# Binding a strand edge of CcmA

An exposed β-strand edge poses a mixed chemical problem: its polar backbone needs hydrogen-bond partners, while the side chains around it form an uneven, partly oily surface. Here that edge belongs to CcmA from Rhodobacterales, an integral membrane protein involved in cell shape determination.

Target sequence, possibly a single domain: MQTSSAQPSQQDRPAAGGGRSHFAAGAKIKGDLTVPGLIELLGELDGTVQADAIVIEAAGTVTGDLKADSITIKGRFEGRINGGAVKLLSGAKVSGEISYSSLNIESGAEVNSSCTRTG

Starting minibinder, 68 residues: NNNPPGFKLNAEIEFATREAAEDQLRYIAEMARLTDRDYYRSQAQAIAEASVQPEIKAEFEAAARRLQ

Predicted structure:
Amino acid sequence: MQTSSAQPSQQDRPAAGGGRSHFAAGAKIKGDLTVPGLIELLGELDGTVQADAIVIEAAGTVTGDLKADSITIKGRFEGRINGGAVKLLSGAKVSGEISYSSLNIESGAEVNSSCTRTG
Amino acid sequence: NNNPPGFKLNAEIEFATREAAEDQLRYIAEMARLTDRDYYRSQAQAIAEASVQPEIKAEFEAAARRLQ
């Protein structure tokens, strides 16, 4: 079932039309990010993120607005999520508003948000 | 004359330690070598523009120049 590559292989791309962006633990970002492809957030962000896919890693903490076709949260988020597919993994702590076309919440996620299906 | 393709970081970025910035630089260099050089050059440029720490900003500028 696993098809992941720990390192990029010749034809592996994380998302169509873009690459994979990783922002290290210890990065603190304030403002608005538009990133092509997938963005992985291991540090802190206060503001807005728009990408094809957003992953908040377990150490990541984000406050503000997220917009992407795919949003996965393993860490902490407060604010507004406007996604297509939204997945909240065990250990996630999410509050605010979630708009989604599909929503998956694993056992162990802490969710204190309104959830609205938009498509 | 235009913004870097695909990356728009109207943001301020601060790295809590030089190790965090070096980890970021190492990631960019590795992924540029293994996958898409132009994508990661644009990422380095965008981070440099957003950086509020002059020495770290200069390191990301140098990383972008190395990926021309």

Binder residues 8–14 pair with the target's strand, and two binder helices meet the surface beside it. All structures and outcomes here are computed predictions, not experimental findings. Each mutant is compared with the reference, the best design up to that point.

## 1. L9F

Q: Binder Leu9, on the strand, rests against target Leu33. What does L9F do to target engagement?

A: Predicted engagement strengthens, and this mutant becomes the reference. Phe9 keeps Leu33 and reaches target Phe23 and Val35, probably covering this hydrophobic patch more fully.

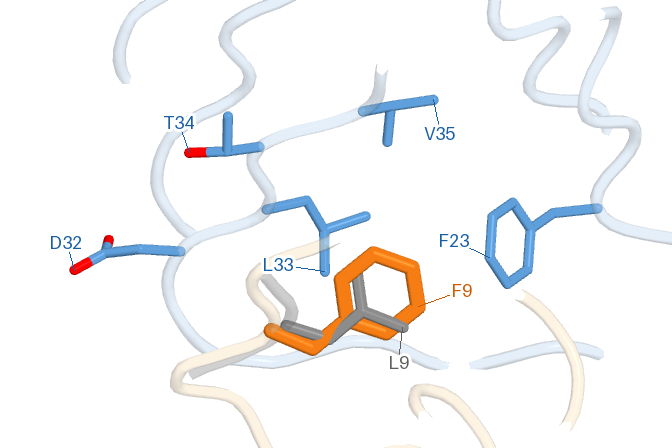
L9F, with the old side chain gray, the new one orange, and target residues including Phe23, Leu33 and Val35 blue. Dashes in these pictures mark polar contacts in a single prediction; the text follows the consensus of the predictions, so the two can differ.

## 2. P5Y

Q: Binder Pro5, in a loop, has no consistent target contact. Is the binder worse after P5Y?

A: No, it is predicted to bind better, and P5Y joins the reference. Tyr5 lies against target Pro36, plausibly because aromatic faces suit proline rings.

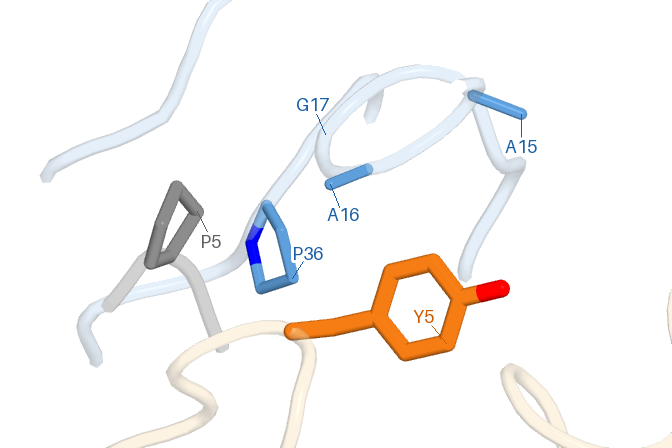
P5Y near target Gly17 and Pro36, with the old binder overlaid on the new pose.

## 3. A11F

Q: Binder Ala11, mid-strand, sits against target Gly31. Is A11F tolerated without loss of affinity?

A: No, predicted affinity falls sharply, so Ala11 stays. Phe11 adds target Ile29 and Leu33, but binder Phe9 loses target Val35. The ring may disturb a close fit between the strands.

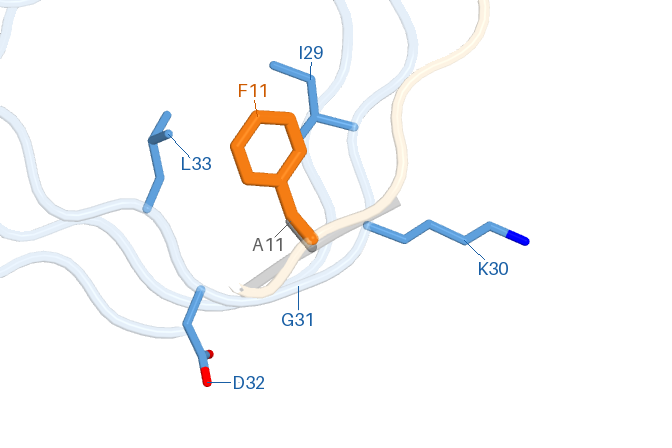
A11F beside target Ile29, Gly31 and Leu33.

## 4. A20M

Q: Binder Ala20, in the first helix, touches target Gly26. How does A20M affect engagement?

A: Modelled engagement weakens, and the reference stands. Met20 also reaches target Ala25, while binder Gln24 loses target Phe23, suggesting that the longer side chain nudges the helix.

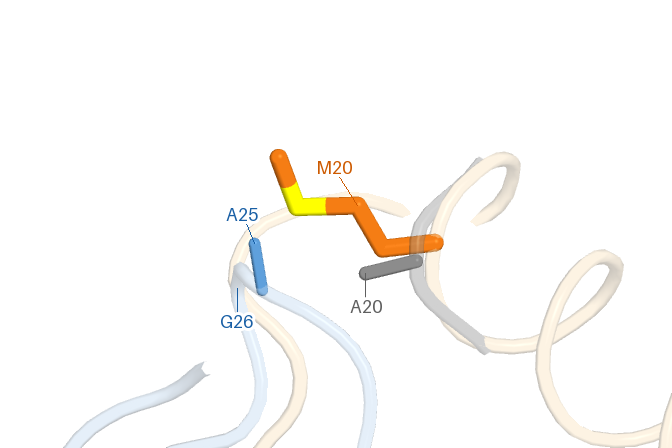
A20M beside target Ala25 and Gly26.

## 5. A11H

Q: A11H puts an imidazole where the binder's methyl meets target Gly31. Is this a worse binder than the reference?

A: Yes, it is predicted to be far worse and is set aside. No reliable bound arrangement emerges, so contacts cannot explain the loss, though crowding is plausible.

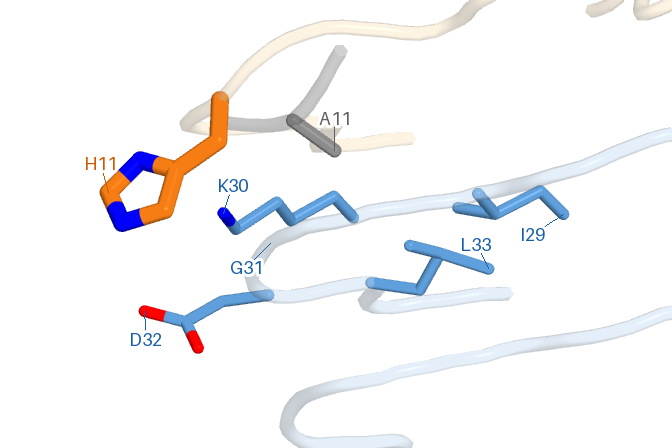
A11H with target residues Ile29 through Leu33.

## 6. E14K

Q: Binder Glu14 hydrogen-bonds with target Lys28, backbone to backbone. Does affinity survive the charge reversal E14K?

A: Yes, computed affinity is about the same, and the reference keeps Glu14. The bond persists and binder Tyr27 gains contact with target Ser21. Charge seems to matter little here.

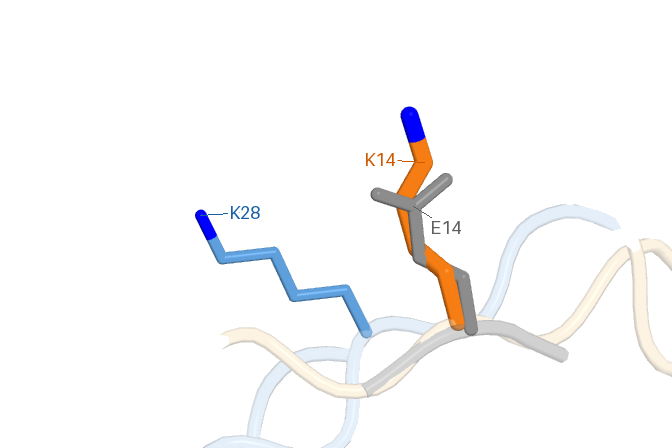
E14K beside target Lys28.

## 7. A11V

Q: A11V places a branched binder side chain at alanine's contact with target Gly31. What follows for engagement?

A: Much weaker engagement is predicted, so alanine remains. Val11 touches the whole target stretch from Ile29 to Leu33. Valine normally suits strands, which suggests that even modest extra bulk fits poorly here.

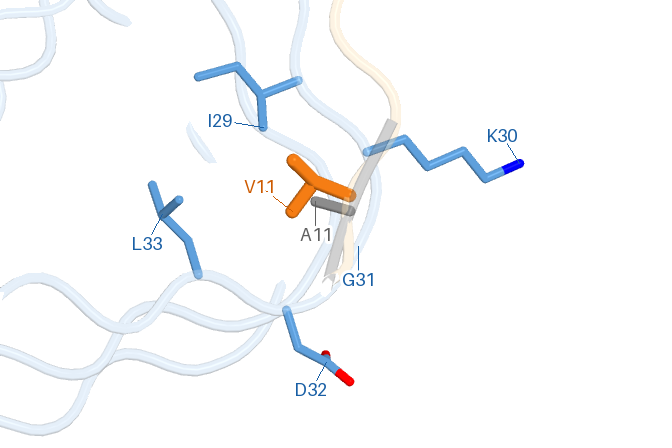
A11V with target residues Ile29 through Leu33.

## 8. E12P

Q: Binder Glu12 pairs its backbone with that of target Lys30. Does E12P make a worse binder?

A: Yes, predicted binding is far worse, and the mutant is dropped. Its placement on the target is uncertain. Proline lacks an amide hydrogen and restricts the backbone, so it probably disrupts strand pairing.

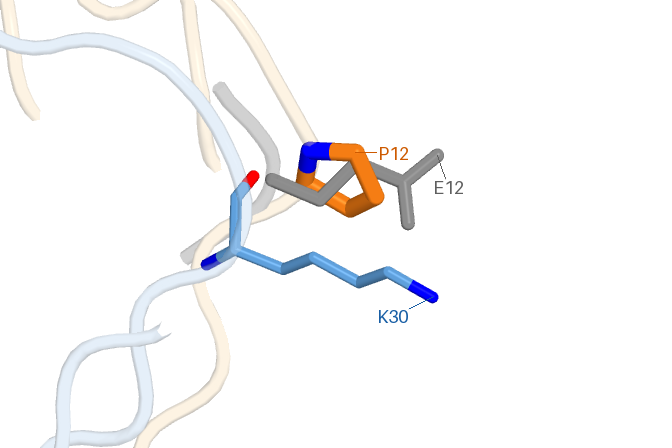
E12P near target Lys30, overlaid on the reference pose.

## 9. K8Q

Q: Binder Lys8 shares a backbone hydrogen bond with target Thr34. Is K8Q tolerated?

A: Yes, with expected affinity essentially unchanged, and Lys8 stays. Gln8 makes the same bond, which apparently needs no positive charge.

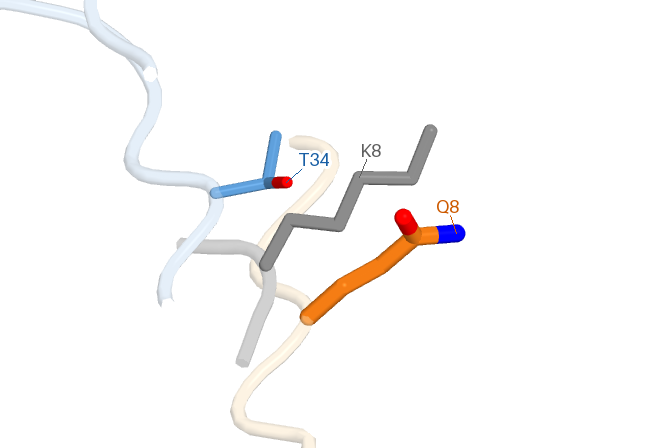
K8Q beside target Thr34.

## 10. E12D

Q: E12D shortens the binder residue whose backbone bonds to target Lys30. What happens to engagement?

A: Little change is predicted, and Glu12 is retained. Asp12 preserves the bond, consistent with the backbone mattering more here than side-chain length.

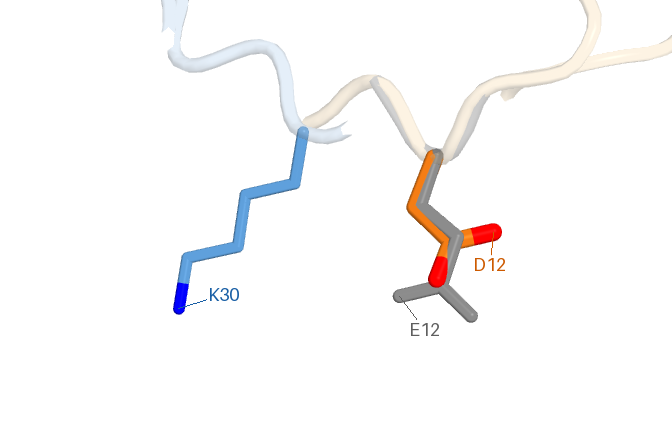
E12D beside target Lys30.

## 11. G6D

Q: Binder Gly6, in a loop, only grazes target Thr34 and Pro36. Is the binder worse after G6D?

A: No, modelled binding is similar, and the reference stands. Asp6 is equally peripheral, probably leaving its carboxylate in water.

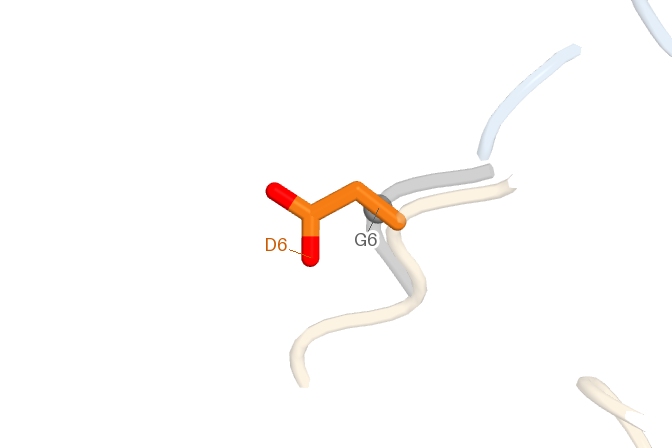
G6D with the old binder overlaid on the new pose and no target residue near enough to draw.

## 12. Q43F

Q: Binder Gln43, in the second helix, touches and hydrogen-bonds to target Ser21. Is Q43F tolerated without loss of affinity?

A: Yes, predicted affinity even improves, making this the new reference. Phe43 gives up the hydrogen bond but lies across target Ser21, His22 and Phe23. Broader packing near those rings likely outweighs the lost bond.

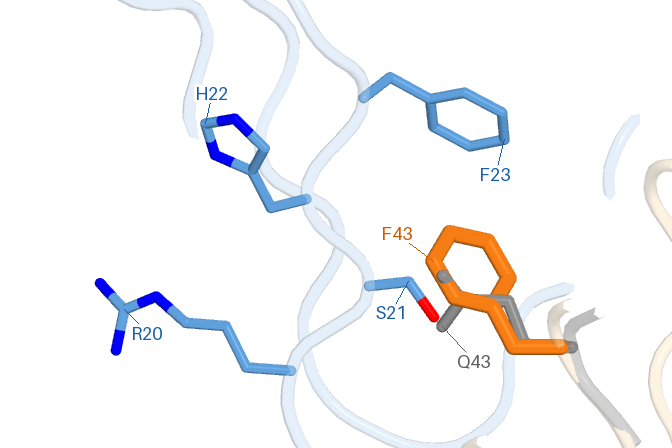
Q43F with target Arg20, Ser21, His22 and Phe23.

## 13. Y5F

Q: Binder Tyr5 now contacts target Gly18 and Pro36. How does removing its hydroxyl through Y5F affect engagement?

A: Computed engagement is about level, so Tyr5 stays. Phe5 loses Gly18 but holds Pro36, suggesting that the ring supplies the useful contact.

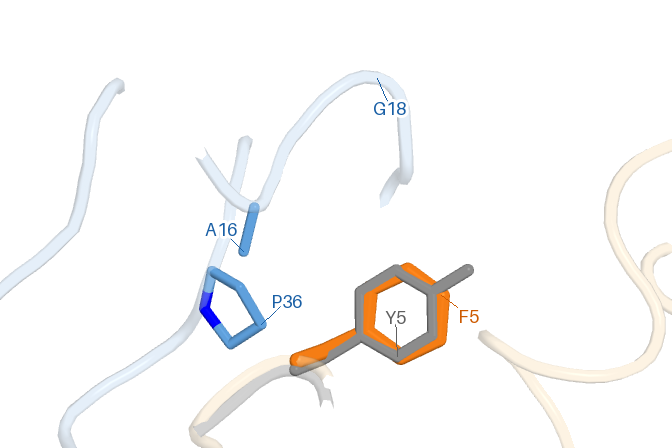
Y5F with target Ala16, Gly18 and Pro36.

## 14. A11E

Q: A11E swaps the binder's methyl against target Gly31 for a flexible, acidic side chain. Is the result a worse binder?

A: Yes, by a large predicted margin, and Ala11 remains. Glu11 touches target Lys30 as well as Gly31. Given the other substitutions here, size is the likeliest shared problem.

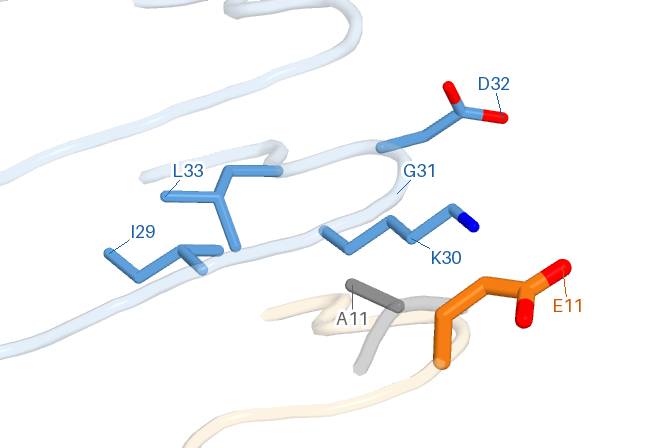
A11E with target residues Ile29 through Leu33.

## 15. K8I

Q: In this reference, binder Lys8 leans on target Thr34 besides bonding to its backbone. Is hydrophobic K8I tolerated?

A: Yes, predicted affinity holds roughly steady, and the reference is unchanged. Ile8 keeps both interactions, so side-chain identity again appears secondary.

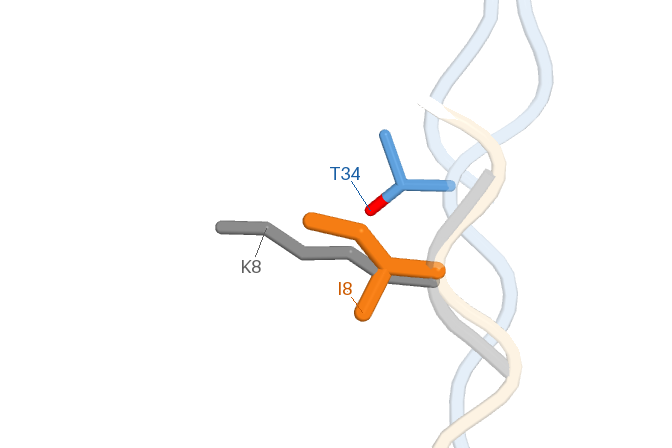
K8I beside target Thr34.

## 16. Y39D

Q: Binder Tyr39, in the second helix, contacts target Gly18, Gly19 and Pro36, and hydrogen-bonds to Ser21 and the Pro36 backbone. What does Y39D do to engagement?

A: Engagement is expected to weaken, so Tyr39 stays. Asp39 merely brushes target Gly17, and binder Tyr5 loses Pro36. Aspartate seems too short to bridge the site, and new contacts from binder Phe7 to target Val35 and binder Gln24 to target Phe23 evidently fail to compensate.

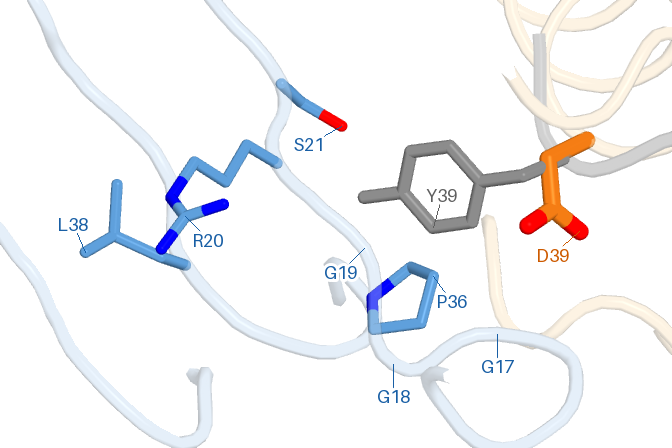
Y39D with target residues including Gly17, Ser21 and Pro36.

## 17. D23N

Q: Binder Asp23, in the first helix, hardly reaches target Ala24. Is the binder worse after D23N?

A: No, predicted binding is much the same, and Asp23 is kept. Asn23 also just skims Ala24, so the charge probably contributes little.

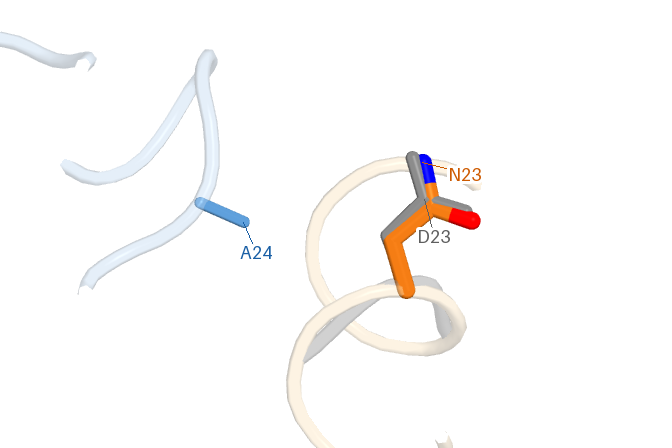
D23N beside target Ala24.

## What this target wants

The best design carries L9F, P5Y and Q43F. It is predicted to bind far better than the start, with a confidently modelled interface.

Final sequence: NNNPYGFKFNAEIEFATREAAEDQLRYIAEMARLTDRDYYRSFAQAIAEASVQPEIKAEFEAAARRLQ

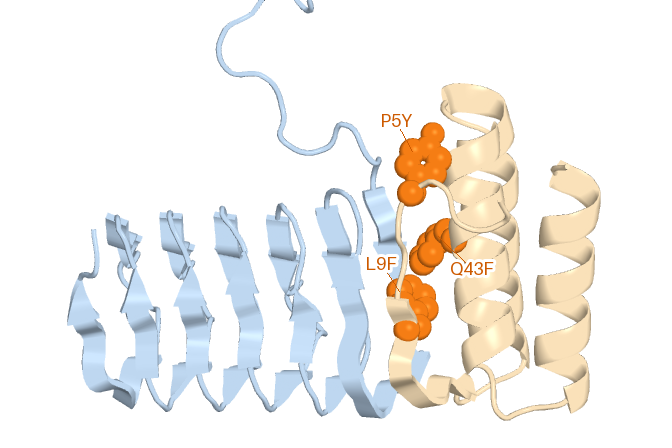
The final complex, with the target pale blue, the binder pale orange and side chains that differ from the start as orange spheres.

The predictions favor a binder strand whose backbone at positions 8, 10, 12 and 14 pairs with target Thr34, Asp32, Lys30 and Lys28. Positions 8, 12 and 14 accept the tested side chains that preserve this pairing, while position 11, opposite target Gly31, prefers alanine to every larger residue tried.

Around the strand, they favor aromatic binder residues: Phe9 on target Phe23, Leu33 and Val35, Phe43 along target Ser21 to Phe23, and tyrosine or phenylalanine at position 5 on target Pro36. Binder Tyr39 supplies both packing and hydrogen bonds. The predictions argue against proline at 12, methionine at 20, aspartate at 39 and added bulk at 11, even when that bulk touches more of the target.